# Side-chain recognition between a minibinder and an acyl-CoA thioesterase

A lysine projects from a surface loop of the acyl-CoA thioesterase of *Brumimicrobium*, carrying a positive charge among largely nonpolar neighbors. This surface was the target for a 94-residue minibinder. Every structure and binding effect described here was computed, and none was measured.

Target sequence: MRKRSTNYKKIDHLTTTFSARVKFNEADPLGIVWHGNYVSYFEEGREAFGREHGITYLDINNHGFSIPIVRMECDNKFPLKYGDTYTIKTHVLDCPAAKIIHTYEIYNQDGVLACEGKTIQVFVNKEGALSLTLPKFYEEWKNKVNFKS

Starting binder: GELEDESLPVEIDGEEYEAKVEEFYLKQSDGSKLYLLSVELHSKESGKSYAIVFPTGKELKDFTKEELKKIAEILYNAEDKSPEEILEALEKLI

The predicted pose of the binder on its target:
Amino acid sequence: MRKRSTNYKKIDHLTTTFSARVKFNEADPLGIVWHGNYVSYFEEGREAFGREHGITYLDINNHGFSIPIVRMECDNKFPLKYGDTYTIKTHVLDCPAAKIIHTYEIYNQDGVLACEGKTIQVFVNKEGALSLTLPKFYEEWKNKVNFKS
Amino acid sequence: GELEDESLPVEIDGEEYEAKVEEFYLKQSDGSKLYLLSVELHSKESGKSYAIVFPTGKELKDFTKEELKKIAEILYNAEDKSPEEILEALEKLI
């Protein structure tokens, strides 16, 4: 039986950590974070990643691209509650295709893993056309940040 | 991904590659799905890698292994081709 040959590895030096408190409007009447807010927490993580490494959504858009999500996975392990502090680690995987793969780990203030996630994004230009290979500006960014696992 | 167990060996120019294939979609404004296929080739012998993401007119389950091998060959030969040339070759196959 042939094993899968590729396991995309995290590029550890690019991992970004972001922390915030759970807000009142993020919880249900029982004080538990409504699961839809984990998607927003992933977005906060991606934004922090982009700011730290110089690849924000605005930077990408200024080069004529948007990066829609084509896959999202969320695995809820432990509830977050109103008043908790959460920490999200946002990783990027070493993938050569014209896609951006982020994984996420969200911890509460006690270090308990609350959620794991994954998003996959692709590049689309202003005319709505899919980029078949990595855009040149993104390849240049990868070189600048030593995009290697 | 949906095809975690369907990596294929492909021999090209006497070197063996493994082709990893993954399906995605984008939801269109009219509610329809635009299926995308991600294909990656990797050779443990040389370390060469090639990768493409492209739109298809069908779901991955509707591709044969022979079609997937031909896609891999198009990707291997694509280094000096324009995206339009690559897409044209892929569309003729599909």
């Amino acid at each position: 039986m042939r094993k899968r040959s590729t396991n995309y590895k995290k590029i550890d030096h690019l991992t970004t950590t972001f922390s915030a408190r759970v807000k009142f409007n993020e919880a249900d009447p029982l004080g538990i974070v409504w699961h839809g807010n984990y998607v927003s927490y992933f977005e906060e993580g991606r934004e922090a990643f982009g700011r730290e490494h110089g690849i924000t959504y605005l930077d990408i858009n200024n080069h004529g691209f948007s990066i829609p999500i084509v896959r999202m996975e969320c695995d809820n392990k432990f509830p977050l509650k109103y008043g908790d502090t959460y920490t999200i680690k946002t990783h990027v995987l070493d993938c050569p295709a014209a896609k951006i793969i982020h994984t996420y780990e969200i911890y509460n203030q006690d270090g308990v893993l609350a959620c794991e996630g994954k998003t996959i994004q692709v590049f689309v230009n202003k005319e709505g056309a899919l980029s078949l290979t990595l855009p040149k500006f993104y390849e240049e960014w990868k070189n600048k940040v030593n995009f290697k696992s | 991904g949906e095809l975690e167990d369907e990596s294929l060996p492909v021999e090209i120019d006497g070197e063996e590659y493994e082709a990893k294939v993954e399906e995605f979609y984008l939801k269109q404004s009219d509610g329809s799905k635009l299926y995308l296929l991600s294909v990656e080739l990797h050779s443990k012998e040389s370390g060469k890698s090639y990768a493409i993401v492209f739109p298809t007119g069908k779901e991955l389950k509707d591709f044969t292994k022979e079609e997937l091998k031909k896609i891999a060959e198009i990707l291997y030969n694509a280094e000096d081709k324009s995206p339009e040339e690559i897409l044209e070759a892929l569309e003729k196959l599909i």

In the starting model, that lysine, target Lys99, formed salt bridges with binder Glu22 and Glu40 and a hydrogen bond with binder Ser38. The binder's second strand ran past target Val70 and Arg71, while its fourth met target Pro96, Ala97, Ala98 and Leu132. Each mutant carried several swaps in the binder and was compared with the parent, the best design up to that point.

## 1. p.Ser7Glu + p.His42Tyr

Binder Ser7 grazed target Arg4, and binder His42 had no lasting partner. The swaps were predicted to render the binder neither more nor less potent at binding the target, and the parent was retained. Glu7 only brushed target Thr6, and Tyr42 target Ser5, probably too lightly to matter.

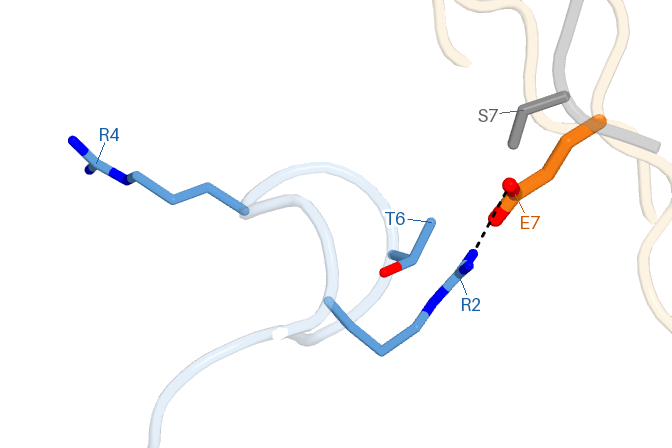
The p.Ser7Glu swap near target Arg2, Arg4 and Thr6, with the old side chain in gray, the new one in orange and target residues in blue. Here and below, any dashes link polar atoms that lie close in one sampled model; a bond that most other predictions lack is treated as absent in the text.

## 2. p.Gly1Tyr + p.Glu40Phe + p.Ile52Val

Binder Gly1 made no steady contact, and Ile52 rested on target Leu132. Binder Glu40 paired with target Lys99, hydrogen-bonded to Tyr8 and packed against Tyr8 and Pro96. With these swaps, the modelled association seemed to deteriorate sharply. The mutant could not be placed reliably on the target. Phenylalanine can supply neither the salt bridge nor the hydrogen bond, a plausible cause, although the shorter Val52 may also have contributed.

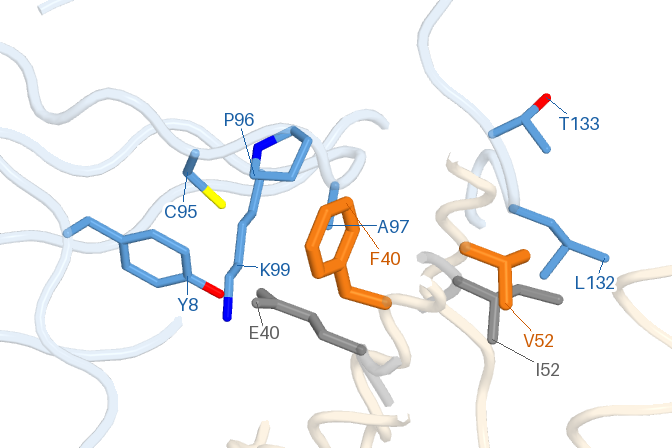
The p.Glu40Phe and p.Ile52Val swaps, with target Tyr8, Pro96, Lys99 and Leu132.

## 3. p.Glu18Arg + p.Leu26Phe

Binder Glu18 had no regular partner, whereas Leu26 lay against target Pro68 and Val70. For this pair, the model expected binding to fall steeply. No dependable complex emerged. A rigid aromatic ring may have been too bulky for a patch that accommodated leucine, but its effect could not be separated from the charge reversal at position 18.

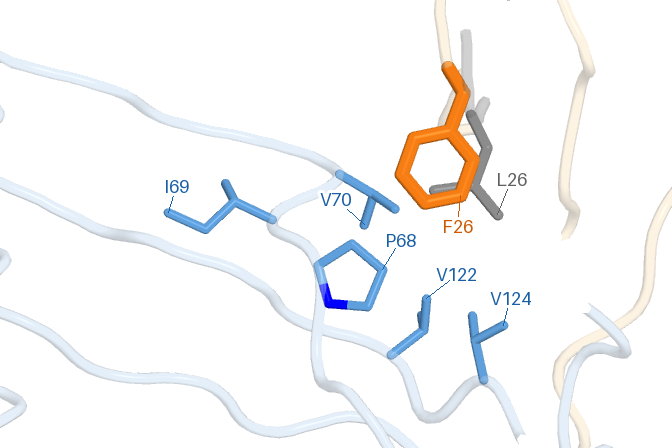
The p.Leu26Phe swap beside target Pro68, Val70, Val122 and Val124.

## 4. p.Ser7Tyr + p.Glu18Met + p.Glu22Arg

Binder Ser7 lightly touched target Arg4, Glu18 was free of the target, and Glu22 bridged target Arg71 and Lys99. Versus the parent, the mutant was predicted to bind far worse. Its position on the target was uncertain. The likeliest explanation was electrostatic, since Arg22 would bring a positive charge between cationic groups that the glutamate had attracted.

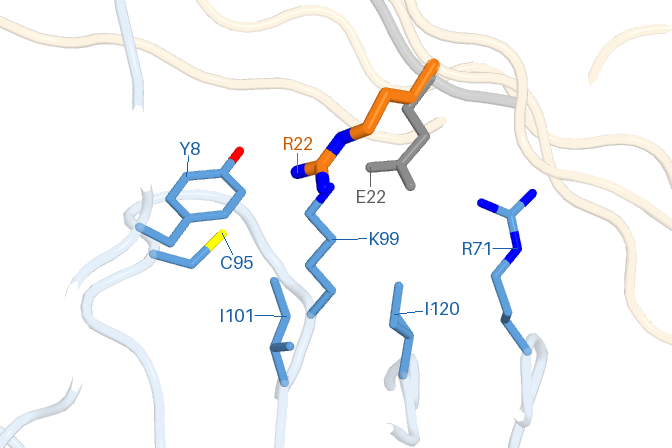
The p.Glu22Arg swap, with the mutant laid onto the parent's pose, near target Arg71, Lys99 and Ile120.

## 5. p.Gly1Trp + p.Glu18Thr + p.Ser38Thr

Of these binder residues, only Ser38 engaged the target, through its hydrogen bond to Lys99. The swaps rendered the binder much less potent at binding the target in the prediction, and no convincing pose was found. Threonine keeps the hydroxyl, but its added methyl could have crowded the lysine or turned the hydroxyl away. The other swaps remained possible causes.

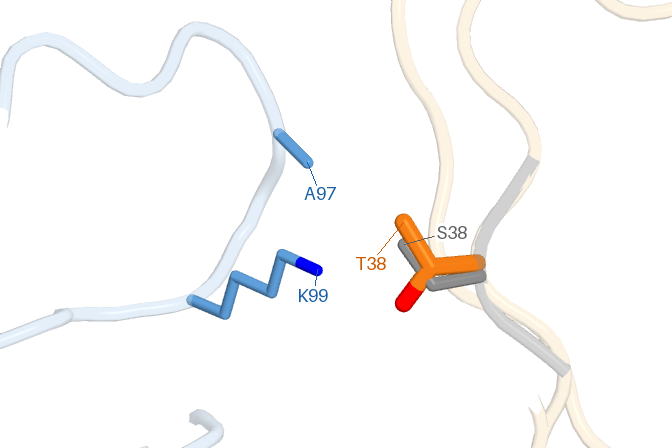
The p.Ser38Thr swap beside target Ala97 and Lys99.

## 6. p.Phe54Trp + p.Pro55Leu + p.Leu87Ile

Binder Phe54 and Pro55 skimmed target Leu130 and Leu132, and binder Leu87 packed on Leu132 from the second helix. With these swaps, the computed association appeared to deteriorate greatly. The docking arrangement was left unresolved. Although every replacement was hydrophobic, together they changed size, branching and backbone freedom around the same target leucine, which may have spoiled the fit.

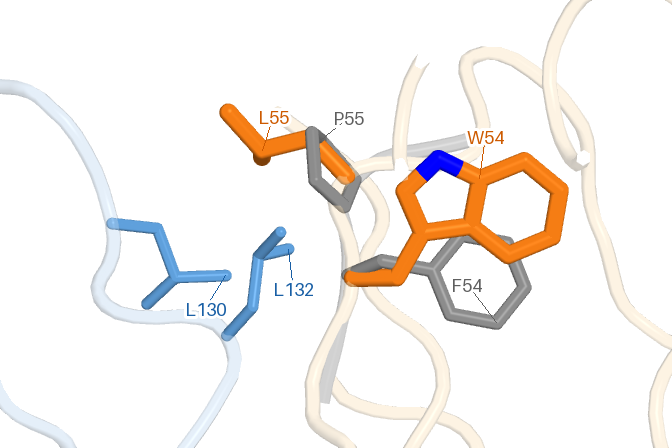
The p.Phe54Trp and p.Pro55Leu swaps near target Leu130 and Leu132.

## 7. p.Ser7Gln + p.Phe24Ile

Binder Ser7 sat at the fringe by target Arg4, while Phe24 packed among target Val70, Arg71, Lys99 and Ile120. For this mutant, the model expected a large fall in binding and offered no trustworthy pose. A flat ring can cover both branched hydrophobic residues and the aliphatic stems of arginine and lysine. The smaller isoleucine probably could not, though it was not tested alone.

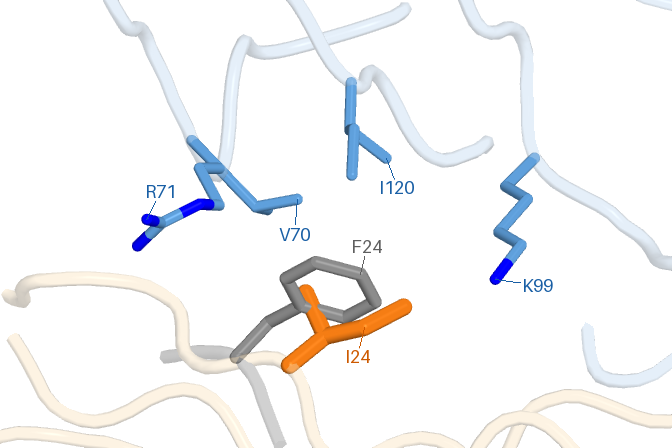
The p.Phe24Ile swap among target Val70, Arg71, Lys99 and Ile120.

## 8. p.Glu16Phe + p.Phe54Tyr

Binder Glu16 made no persistent contact, and Phe54 lay just within reach of target Leu130 and Leu132. Compared with the parent, the mutant was expected to bind worse. Phe16 found no partner, and Tyr54 brushed only Leu130. So small a change in contacts did not readily explain the decline.

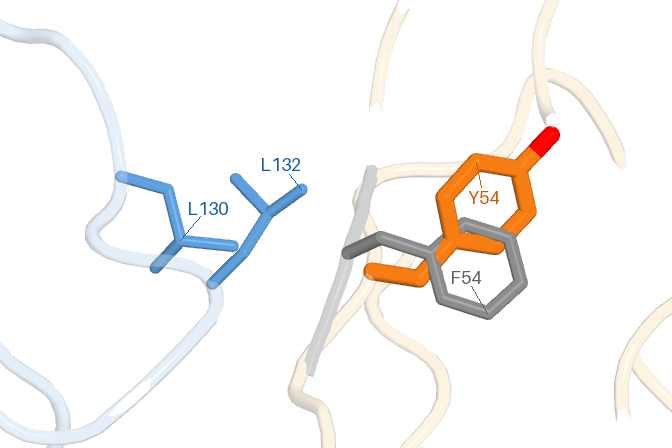
The p.Phe54Tyr swap near target Leu130 and Leu132.

## 9. p.Glu18Gln + p.Ile52Trp

Binder Glu18 lay outside the interface, and Ile52 leaned on target Leu132. The swaps were predicted to render the binder far less potent at binding. No reliable complex was obtained. The large indole may have overfilled the space by Leu132. However, every mutant altered at Glu18 had fared similarly, so a role for that residue could not be excluded.

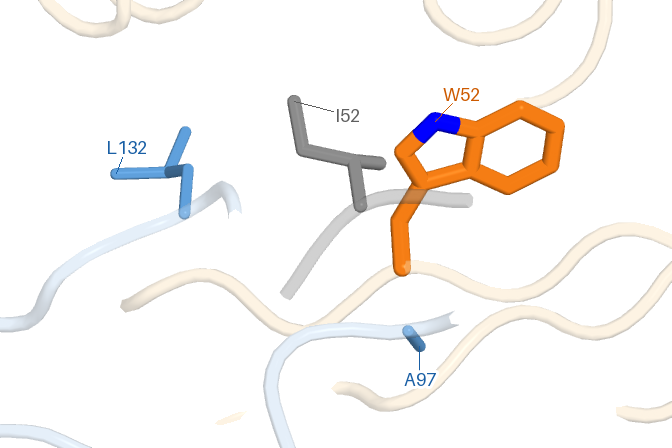
The p.Ile52Trp swap beside target Ala97 and Leu132.

## 10. p.Glu4Gly + p.Pro9Val + p.Ile52Leu

Binder Glu4 and Pro9 had no steady partners, leaving Ile52, on target Leu132, as the only interface residue changed. With these swaps, the predicted association seemed to hold, and the starting design remained the parent.

Leu52 only grazed target Ala97 and Leu132. Binder Asp5 gained packing on target Arg4, and binder Val53 on target Lys99. Meanwhile, binder Glu22 lost its salt bridge to Lys99, Glu23 its hydrogen bond to the Arg71 backbone, and Glu40 its packing on Pro96. Gains and losses may have balanced. Unlike valine and tryptophan, leucine matches isoleucine in size, which perhaps explained its tolerance.

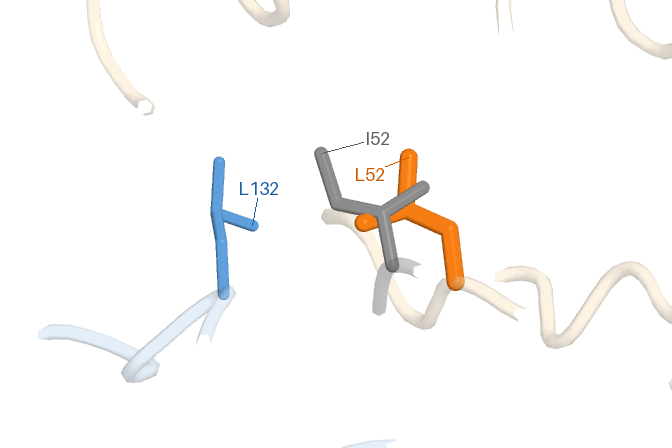
The p.Ile52Leu swap next to target Leu132.

## 11. p.Glu2Pro + p.Lys20Glu + p.Ser49Lys

Binder Glu2 and Ser49 made no lasting contacts, and Lys20 just reached target Thr6. For this combination, the model expected binding to rise greatly, and the mutant became the parent with all three swaps.

The pose shifted, and Glu20 formed a salt bridge with target Arg4, while Pro2 and Lys49 had no steady partners. An acid should suit the target's basic N-terminal segment better than a lysine, making Glu20 the most plausible contributor, although no mutant isolated it.

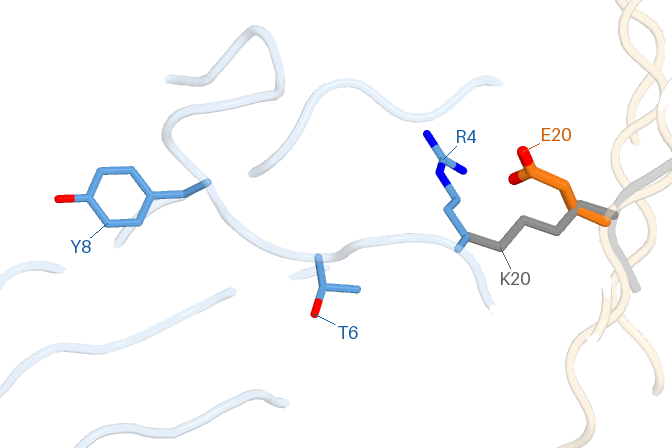
The p.Lys20Glu swap with target Arg4, Thr6 and Tyr8.

## 12. p.Glu6Met + p.Ser7Asp + p.Tyr25Leu

In the new parent, binder Glu6 packed on target Met1, Ser7 was unengaged, and Tyr25 skimmed target Val70. Versus that parent, the mutant was computed to bind much worse.

Met6 lost hold of the target, Asp7 grazed target Lys3, and Leu25 still brushed Val70. Binder Asp5 gained salt bridges to target Arg4 and Arg71, and binder Glu40 traded packing on Ala97 for a hydrogen bond to Tyr8. These contacts did not account for the large decline, and added salt bridges evidently guaranteed nothing.

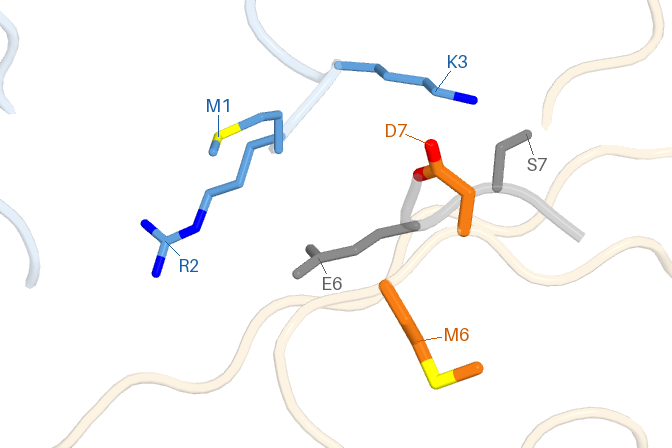
The p.Ser7Asp and p.Glu6Met swaps near target Met1, Arg2 and Lys3.

## 13. p.His42Tyr + p.Ala51Gly

Binder His42 had no stable contact, while Ala51 packed on target Pro96 and Ala97. The pair rendered the binder more potent at binding the target in the model, and both swaps passed into the next parent.

Tyr42 now lay on target Pro96, and Gly51 lightly touched Pro96, Ala97, Leu132 and Thr133. Binder Lys49 gained a salt bridge to target Asp94 and packing on Pro96, while binder Glu40 left Ala97. Aromatic rings pack well against proline, and removing the alanine methyl may have let this loop settle closer. Tyr42 had brought no predicted gain in the first mutant, so any benefit probably depended on the accompanying swaps or the shifted pose.

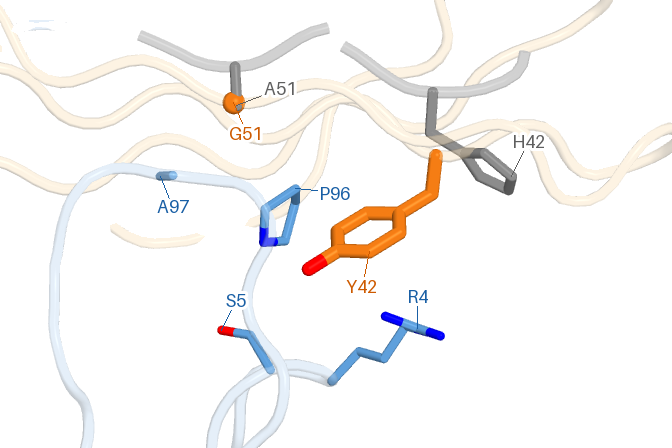
The p.Ala51Gly and p.His42Tyr swaps with target Arg4, Ser5, Pro96 and Ala97.

## 14. p.Asp5Thr + p.Glu40Asn + p.Lys49Pro

Binder Asp5, Glu40 and Lys49 formed salt bridges with target Arg71, Lys99 and Asp94, respectively, and the latter two also packed on Pro96. With these swaps, the modelled association seemed to deteriorate, so the parent stood.

Thr5 had no steady partner. Asn40 and Pro49 stayed on target Pro96, and Asn40 hydrogen-bonded to target Tyr8. Elsewhere, binder Leu26 gained packing on target Val122, but binder Glu20 lost its packing on Arg4 and Glu22 its bridge to Arg71. The neutral contacts apparently failed to compensate for the lost charge pairs.

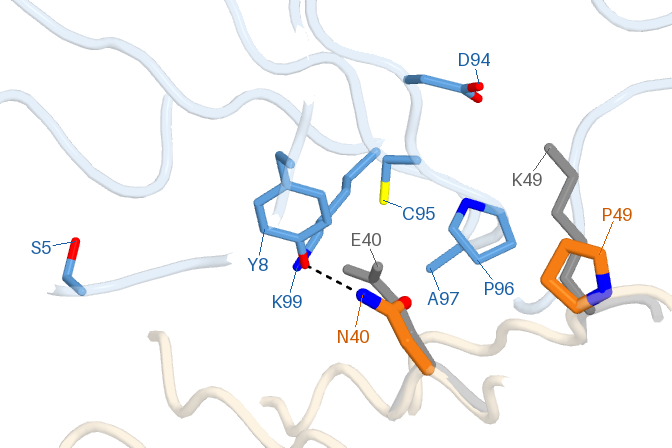
The p.Glu40Asn and p.Lys49Pro swaps with target Tyr8, Asp94, Pro96 and Lys99.

## 15. p.Glu20Asp + p.Val53Tyr

Binder Glu20 packed on target Arg4 and hydrogen-bonded to Ser5, including its backbone. Binder Val53 packed on target Ala98 and shared a main-chain hydrogen bond with Leu132. For these swaps, the model expected binding to drop sharply, and it could not settle on a pose. Aspartate may have been too short to reach Ser5, or tyrosine bulky enough to push the paired backbones apart.

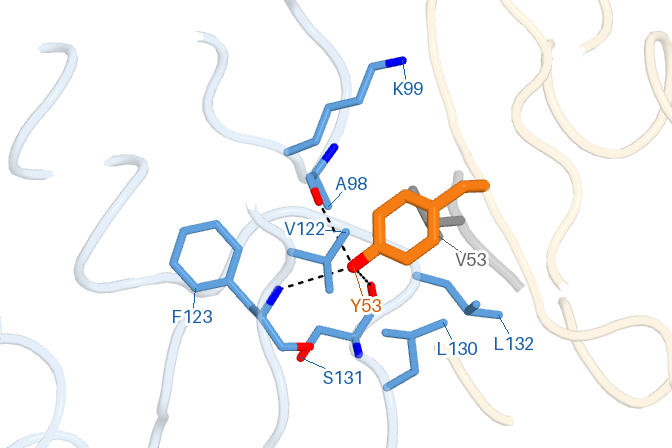
The p.Val53Tyr swap near target Ala98, Lys99, Leu130 and Leu132.

## 16. p.Glu6Ile + p.Glu40Lys + p.Val53Ile

Binder Glu6 grazed target Met1 and Lys3. Binder Glu40 engaged target Pro96 and Lys99, and Val53 met target Ala98 and the Leu132 backbone. Against the parent, the mutant was predicted to bind far worse.

Ile6 made no steady contact. Ile53 kept the backbone bond and packed on target Ala98, Leu130 and Leu132. Lys40 packed on target Pro96 and Ala97 but placed its positive charge close to Lys99. Repulsion replacing attraction was the likeliest cause, consistent with the decline of every mutant lacking the acid at position 40.

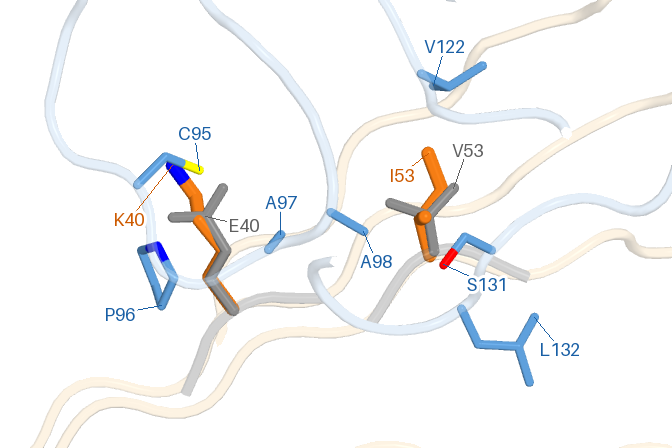
The p.Val53Ile and p.Glu40Lys swaps with target Pro96, Ala97, Ala98 and Leu132.

## The final design

The best design was mutant 13, which differed from the start by p.Glu2Pro + p.Lys20Glu + p.His42Tyr + p.Ser49Lys + p.Ala51Gly. It was predicted to bind far better than the starting binder, with a confidently modelled interface.

Final binder: GPLEDESLPVEIDGEEYEAEVEEFYLKQSDGSKLYLLSVELYSKESGKKYGIVFPTGKELKDFTKEELKKIAEILYNAEDKSPEEILEALEKLI

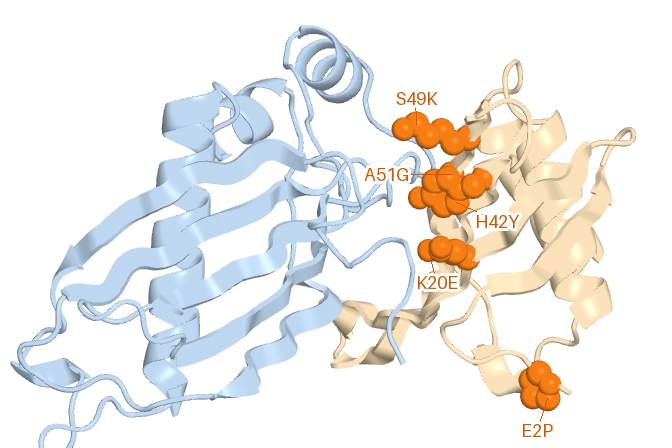
The whole final complex, with the target in pale blue, the binder in pale orange and side chains that differ from the start as orange spheres.

## What the target asked of a binder

Because swaps came in groups, the preferences at single positions remain inferences. The predictions favored complementary charges: binder Glu22 and Glu40, with the small hydroxyl of Ser38, around target Lys99, and binder Asp5 and Glu22 at target Arg71. They also favored binder Glu20 at target Arg4 and Ser5, and binder Lys49 opposite target Asp94.

The preferred nonpolar contacts were closely sized. Binder Phe24 covered target Val70 and Ile120, Leu26 met Pro68 and Val70, and Leu36 lay on Val122 and Leu130. Binder Tyr42, accompanied by Gly51, covered target Pro96, while binder Ile52 and Ile86 packed on target Leu132. Hydrogen bonds from binder Glu23 and Val53 secured the target backbone at Arg71 and Leu132.

The predictions argued against positive charge at binder positions 22 and 40, loss of the acid at 40, removal of the ring at 24, branching at 38, and bulky aromatics at 26, 52 or 53.